Biochemist: The target is the flagellar secretion chaperone FliS, from Bacillota.

Target sequence: MAANNPYAQYQQNAILNAKPEQLVTLLYNGAVKYTKQADMALEKKDLQAAHNAMVQVQDIITYLQATLNMDYEVSEQLDSLYEYVYNQLLQANLKKDPAILAQVLKIIEELRDTWTEALTKQAGGVQAGVGEADGGTNAG

Starting nanobody, numbered sequentially along its chain: QVQLQESGGGLVQAGGSLRLSCVASGRTFSKKYAVWFRQAPGKERKFVAAILGDEISYAESVKGRFTISRDNAKNTVHLQMNSLKPEDTAVYYCHSHDRETKKVYWGKGTQVTVSS

Here is the predicted structure of the unmutated complex.
């Protein structure tokens, strides 16, 4: 599954956009955290907590979207993905639909994992093989 | 619309301290995250610190010397800057966005000058 990461093309976005790694890491980790909190709140039927958590995820996603450097083609694709996530969060919140939220969580976790893997390869250097299971997230 | 107002800059000797504040307003202003950037003359804006809920991240160059905090009741973010160095000289900006319009906003900035 990791070797066939459908979001691998977005690793280059982090490098090309030169965003501070500490900020992006904070935001992706937060997006995962609050999406999980929203899911737990829906399970407990705490609709206000679910609403608040989903809005927080939307804050994070729209910040990432608004700060893209649109000079790069990959940023256009990532912009579309962030827009999709935003709209799916809106629908999940309107419908209180845990199935939509689960789809959102999977996307955000893959984005976070793709980002983290890119940082590890860049920081480690020596692990250039990316050999986990079947060659990692991308050739780059 | 979102409006951001920084304050607390000034001239200080190396080793000194300053406390910056940023007051934000707007209908869709996020109350859980805030970011500080700085821009030295002729340089690009650089990340300084961010807070998201109870999680905090710092640029390596300021870690241990700067502290970010947020007063949600006052919609105010603070940046406590200790052990200041001449290389900290910059205009400091707080930075936000409007969730609904997805527009990015920068304050006017506050000048920090650290003399040798």
């Amino acid at each position: 599954m990791a070797a066939n990461n459908p979001y691998a093309q977005y690793q280059q976005n982090a490098i090309l956009n030169a965003k501070p790694e500490q900020l992006v890491t904070l935001l992706y980790n937060g997006a995962v955290k609050y999406t999980k909190q929203a899911d737990m709140a829906l399970e407990k039927k705490d609709l206000q907590a679910a609403h608040n958590a989903m809005v927080q995820v939307q804050d994070i996603i729209t910040y990432l979207q608004a700060t893209l450097n649109m000079d790069y083609e990959v940023s256009e694709q990532l912009d579309s993905l962030y827009e999709y996530v935003y709209n799916q969060l809106l629908q999940a919140n309107l419908k209180k639909d845990p199935a939509i939220l689960a789809q959102v969580l999977k996307i955000i976790e893959e984005l976070r994992d793709t980002w983290t893997e890119a940082l590890t390869k860049q920081a480690g250097g020596v692990q250039a093989g990316v050999g986990e299971a079947d060659g990692g997230t991308n050739a780059g | 619309q979102v409006q951001l107002q920084e304050s607390g800059g000034g001239l200080v000797q190396a080793g000194g301290s300053l406390r910056l504040s940023c007051v934000a307003s707007g209908r869709t202003f996020s109350k859980k995250y805030a970011v500080w950037f700085r821009q030295a003359p002729g340089k690009e804006r650089k990340f300084v610190a961010a807070i998201l809920g109870d999680e905090i991240s710092y640029a390596e160059s300021v870690k241990g010397r700067f502290t970010i905090s947020r007063d949600n009741a006052k919609n105010t973010v603070h940046l406590q800057m200790n052990s200041l160095k001449p290389e900290d000289t910059a205009v400091y900006y707080c930075h936000s966005h409007d969730r609904e319009t997805k527009k990015v906003y920068w304050g006017k900035g506050t000048q920090v000058t650290v003399s040798s």

Structural biologist: All the structures and binding effects we discuss are computed, not measured.

Biochemist: What does H97F, in the binder's CDR3, do?

Structural biologist: It is predicted to impair binding. H97 lies against target D59, T62 and Y63, with hydrogen bonds to T62 and to the backbone of D59 and Y63. Phenylalanine touches the same residues but cannot form those bonds, and the pose shifts. This suggests that the histidine's polar nitrogens matter as well as its ring shape.

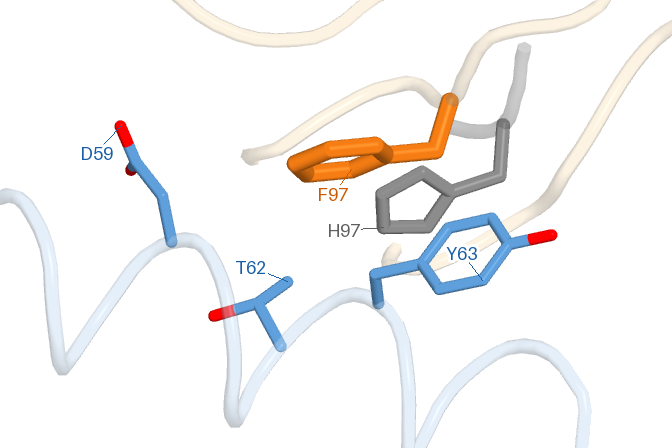
H97F beside target D59, T62 and Y63, with the old binder laid onto the new pose, the old side chain gray, the new one orange and target residues blue. Here and below, any dashes link polar atoms that lie close in one sampled model; the discussion ignores those that don't recur across predictions.

Biochemist: How does K31F in CDR1 fare?

Structural biologist: This replacement is computed to be strongly unfavorable. Neither side chain makes a steady target contact, so direct interactions don't explain it. Elsewhere, binder K32 loses target Q56, binder L52 loses target Y34, and binder S57 no longer rests against target Q22. An indirect effect on how the loops sit is possible.

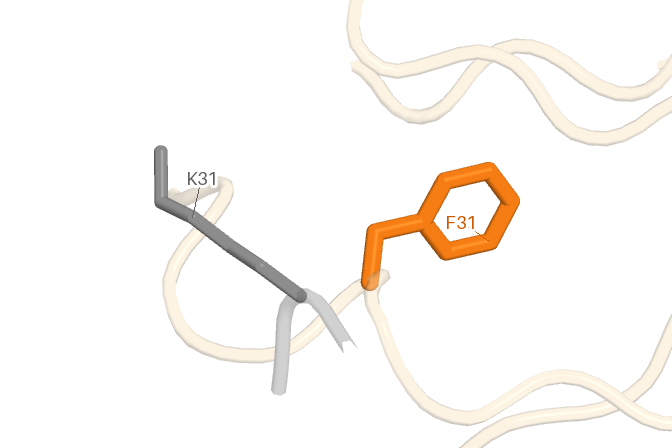
K31F, with no target residue close enough to be drawn.

Biochemist: What about S57I in CDR2?

Structural biologist: The design is computed to be unfavorable. S57 touches target Q22 and L26 and forms a hydrogen bond to the Q22 backbone. Isoleucine keeps those neighbors and reaches target L23 too, but has no hydroxyl for the bond. The added nonpolar contact apparently fails to make up for it.

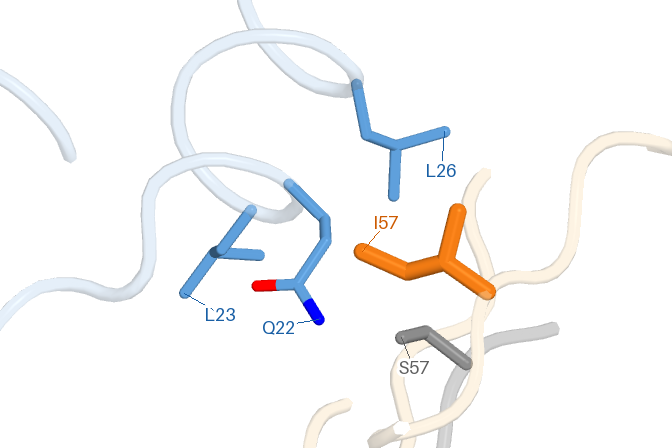
S57I with target Q22, L23 and L26.

Biochemist: And I51N, in the same loop?

Structural biologist: That is predicted to impair binding. I51 only grazes target L26, and asparagine has no steady target contact. Binder E55 gains a salt bridge to target K33, while binder S57 loses its close fit against target Q22. The isoleucine may support the loop's shape in a way a polar residue cannot.

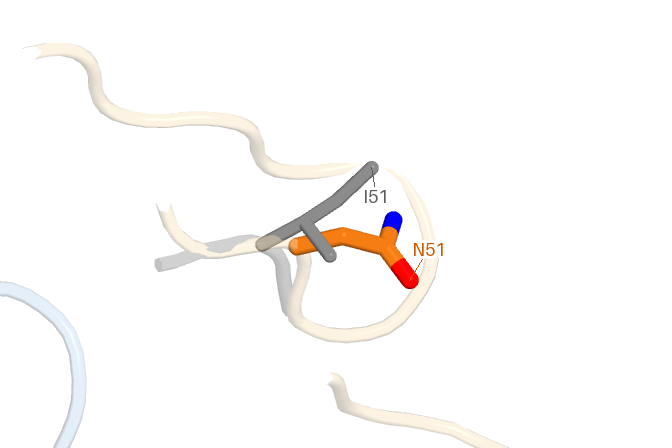
I51N, with no target residue near enough to show.

Biochemist: What happens with H97Y in CDR3?

Structural biologist: Tyrosine is predicted to impair binding severely. Like histidine, it contacts target D59, T62 and Y63, and it hydrogen-bonds to both the side chain and backbone of D59. However, the bonds to T62 and the Y63 backbone disappear, the pose moves, and binder R99 no longer lies against target Q58 and D59. The longer side chain probably puts its polar group in a less suitable place.

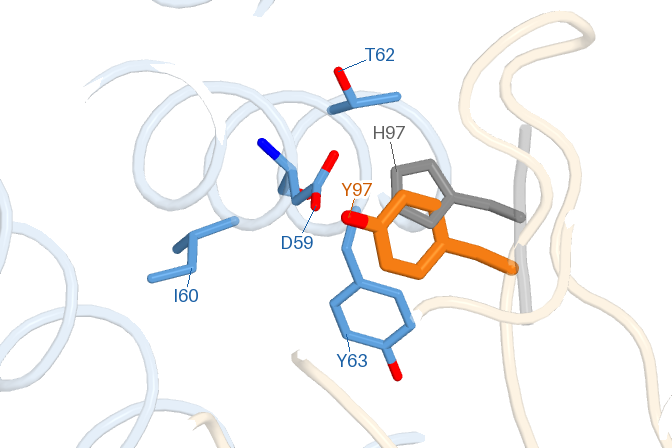
H97Y among target D59, I60, T62 and Y63.

Biochemist: And a smaller residue there, H97V?

Structural biologist: Valine is computed to be unfavorable. It touches target Y63 and A66, but gives up contact with target D59 and T62, along with all of histidine's hydrogen bonds. Phenylalanine, tyrosine and valine each lose the bonds to T62 and the Y63 backbone, a plausible common cause. The starting nanobody remains the parent sequence.

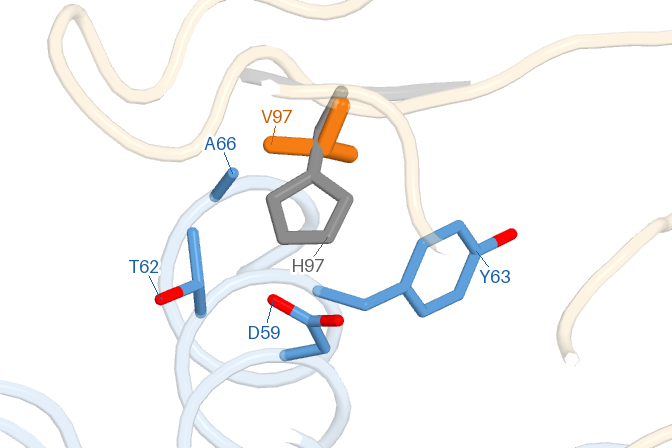
H97V with target D59, T62, Y63 and A66.

Biochemist: What comes of E55D in CDR2?

Structural biologist: It is predicted to improve binding. E55 only brushes target L26 and K33, whereas aspartate forms a salt bridge with K33. The charge is unchanged, so the gain probably comes from geometry: a shorter, less flexible side chain may hold the carboxylate nearer the lysine. D55 becomes part of the parent sequence.

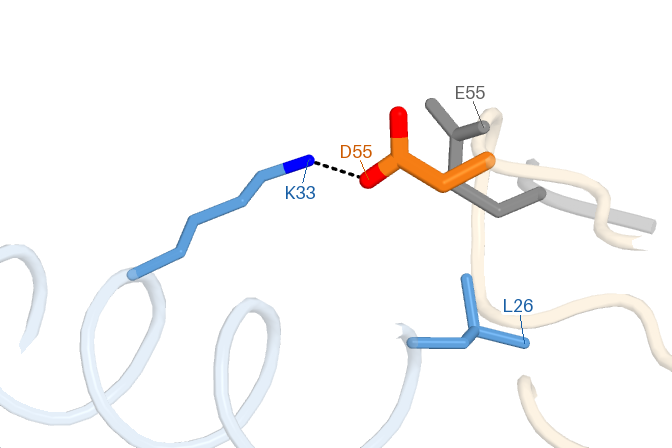
E55D beside target L26 and K33.

Biochemist: How does Y33L in CDR1 compare with that parent sequence?

Structural biologist: The replacement is computed to be favorable. Tyrosine contacts target L23, L27 and Y63, and leucine keeps L27 and Y63. Around it, binder L52 trades target Y34 for L27, binder R99 gains target V55, and binder F37 loses target L23. A more compact hydrophobic residue may let the loops settle better on this nonpolar patch. The parent sequence now carries L33 and D55.

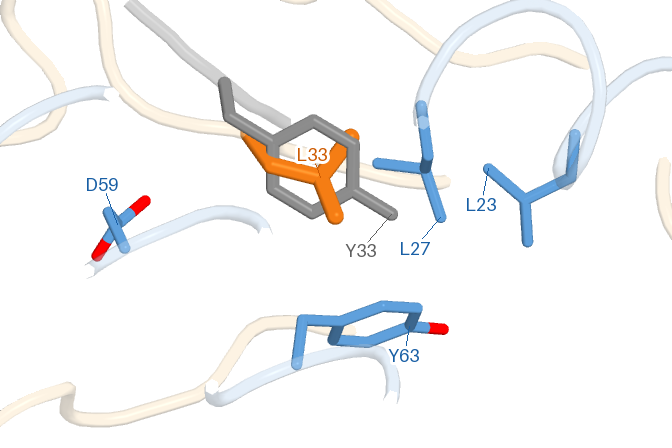
Y33L with target L23, L27, D59 and Y63.

Biochemist: What does R99A in CDR3 do?

Structural biologist: Predicted binding is essentially unchanged. Arginine stretches across target V55, Q58, D59 and Y86, while alanine reaches only D59. Those extra contacts seem to bring little net benefit, perhaps because ordering a long, charged side chain has its own cost. The parent sequence keeps R99.

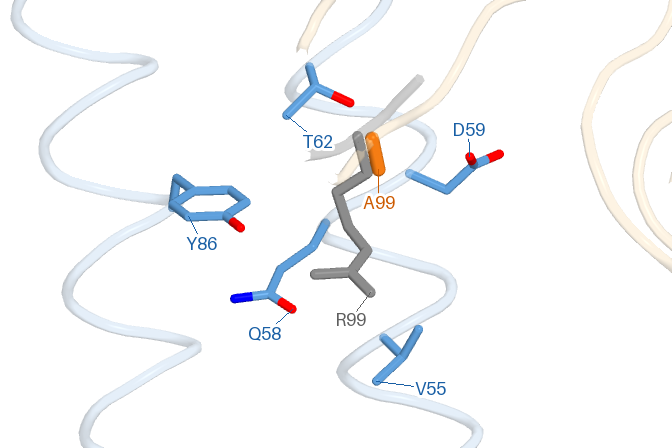
R99A with target V55, Q58, D59, T62 and Y86.

Biochemist: And A50Y in CDR2?

Structural biologist: This design is computed to be highly unfavorable. Alanine lightly touches target L23 and L26; tyrosine presses against both and against target L27, and the binder shifts. Binder L52 leaves target L26 and L27 for Y34 and Q56, and binder K31 loses its backbone hydrogen bond to target Q56. The ring seems to crowd a patch that binder L52 already covers.

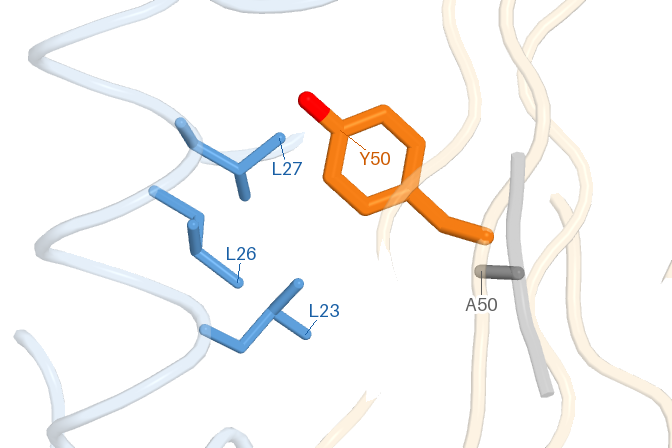
A50Y against target L23, L26 and L27.

Biochemist: What about D54E, also in CDR2?

Structural biologist: It is computed to be about neutral. D54 forms a salt bridge with target K33 in the starting design, but in the parent sequence binder D55 has that role and D54 merely skims target Y34. Glutamate finds no steady partner, so there seems little to gain or lose. D54 stays.

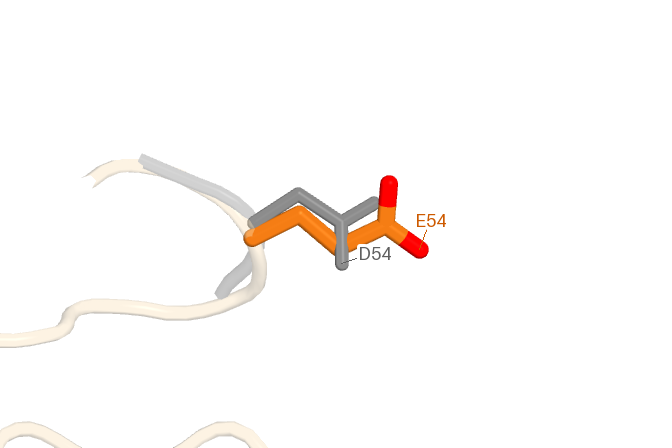
D54E, with no target residue close enough to appear.

Biochemist: How does Y58F in that loop turn out?

Structural biologist: No real change in binding is predicted. Either ring makes only glancing contact with target Q22, so the hydroxyl appears dispensable. Binder L52 loses its contact with target L27 without evident cost. The replacement is not carried forward.

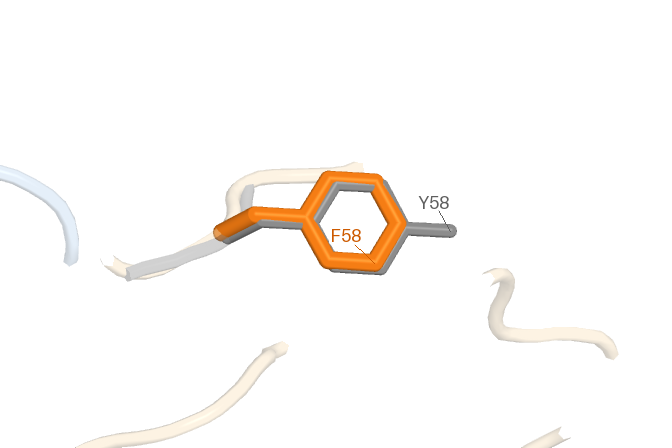
Y58F, with no target residue within drawing distance.

Biochemist: Back in CDR1, what does L33E do?

Structural biologist: It is predicted to impair binding greatly. Glutamate touches target L27 and Y63 just as leucine does, but it brings a charge onto a nonpolar surface without gaining a salt bridge. Stripping water from that carboxylate is probably costly. Binder H97 also loses its close fit against target D59, and binder R99 exchanges target V55 for T62.

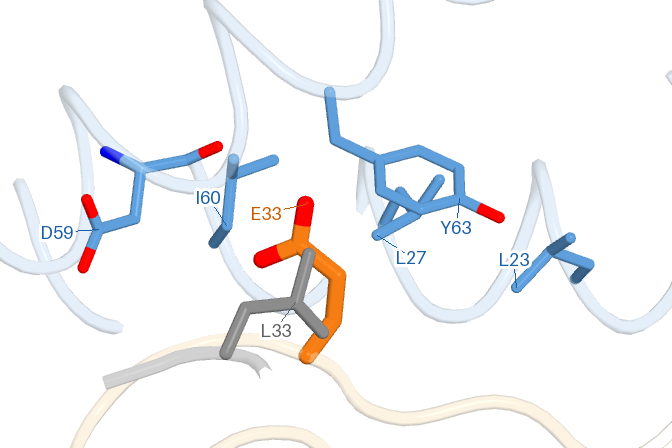
L33E among target L23, L27, D59, I60 and Y63.

Biochemist: And L33A?

Structural biologist: Alanine is computed to be strongly unfavorable. It keeps leucine's contact with target Y63 but falls short of target L27, probably leaving a gap, and binder R99 again swaps target V55 for T62. Taken together, the variants suggest that this site needs enough nonpolar bulk to span L27 and Y63, with leucine fitting better than the larger tyrosine.

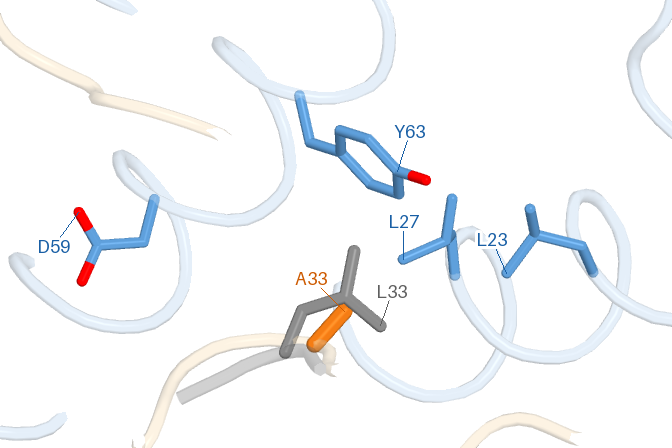
L33A with target L23, L27, D59 and Y63.

Biochemist: What is the effect of Y58L in CDR2?

Structural biologist: Binding is predicted to stay about the same. Leucine, like tyrosine and phenylalanine, scarcely reaches target Q22, so even the aromatic ring seems unnecessary at this edge of the interface. The parent sequence retains Y58.

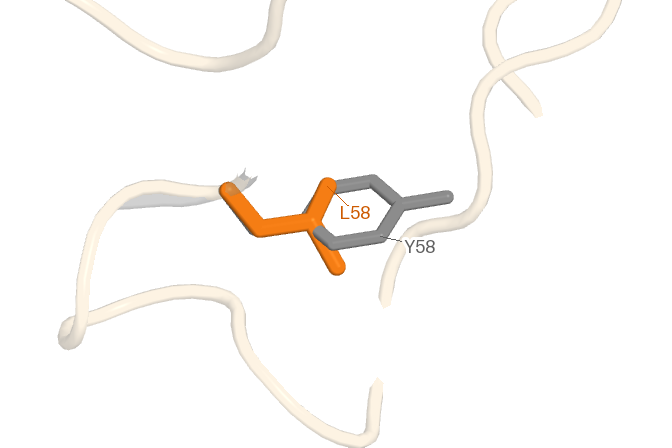
Y58L, with no target residue near enough to be drawn.

Biochemist: How about G53V in the same loop?

Structural biologist: The computed effect is neutral. Glycine hardly meets target Y34 and Q56, while valine rests against both. Binder S30 gains a hydrogen bond to target D59, and binder K32 gains contact with target Q56. Against that, binder K31 loses its backbone bond to target Q56, and binder L52 and R99 lose target L27 and V55, respectively. The gains and losses may cancel, and G53 stays.

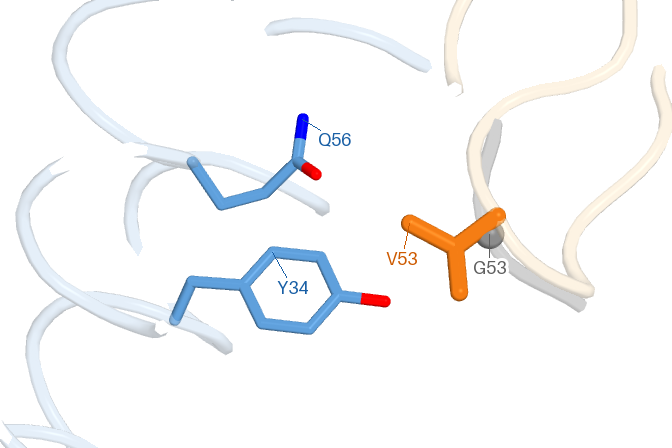
G53V beside target Y34 and Q56.

Biochemist: And A59H, further along CDR2?

Structural biologist: It leaves predicted binding much as it is. Both alanine and histidine make only marginal contact with target Q22, so the larger side chain seems to find nothing useful. Binder L52 loses target L27, and the replacement is not kept.

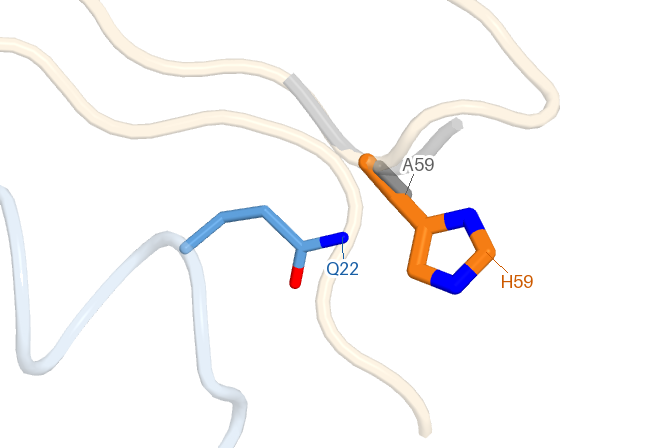
A59H near target Q22.

Biochemist: Which design is best overall?

Structural biologist: The one combining E55D and Y33L, which together are predicted to improve binding greatly over the start.

Its sequence is: QVQLQESGGGLVQAGGSLRLSCVASGRTFSKKLAVWFRQAPGKERKFVAAILGDDISYAESVKGRFTISRDNAKNTVHLQMNSLKPEDTAVYYCHSHDRETKKVYWGKGTQVTVSS

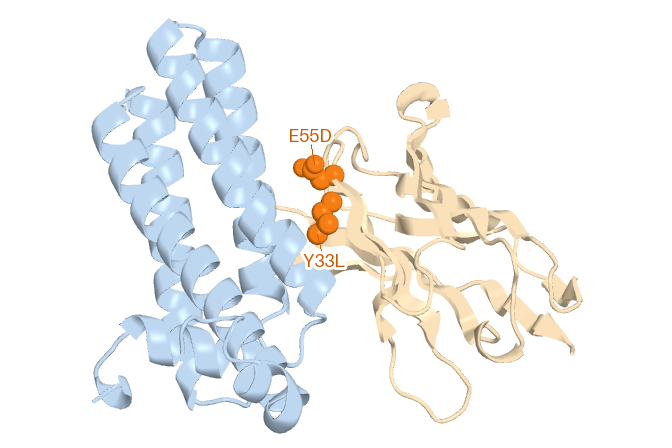
The whole final complex, with the target pale blue, the binder pale orange and the side chains changed by Y33L and E55D as orange spheres.

Biochemist: So what does this target want from a binder?

Structural biologist: The predictions favor well-fitted nonpolar side chains over the helical surface formed by target L23, L26, L27, I60 and Y63. Leucine is the best of the residues tried at binder position 33. Binder V35, F47 and L52 also cover this surface, though no replacement tests them.

Around that patch, they favor precisely placed polar groups: aspartate at binder position 55 for target K33, serine at 57 for the backbone of target Q22, and histidine at 97 for target T62 and the D59 backbone. Binder H95 hydrogen-bonds to target Y63 and binder K102 pairs with target E83, but their contributions are also untested. Binder positions 53, 54, 58, 59 and 99 tolerate the replacements tried, with no predicted gain.

In the binder, the predictions argue against an acidic or very small residue at 33, a bulky ring at 31 or 50, asparagine at 51, and giving up the hydrogen bonds at 57 or 97. Extra contact alone is not expected to strengthen binding unless the side chain's size and polarity suit the surface it meets.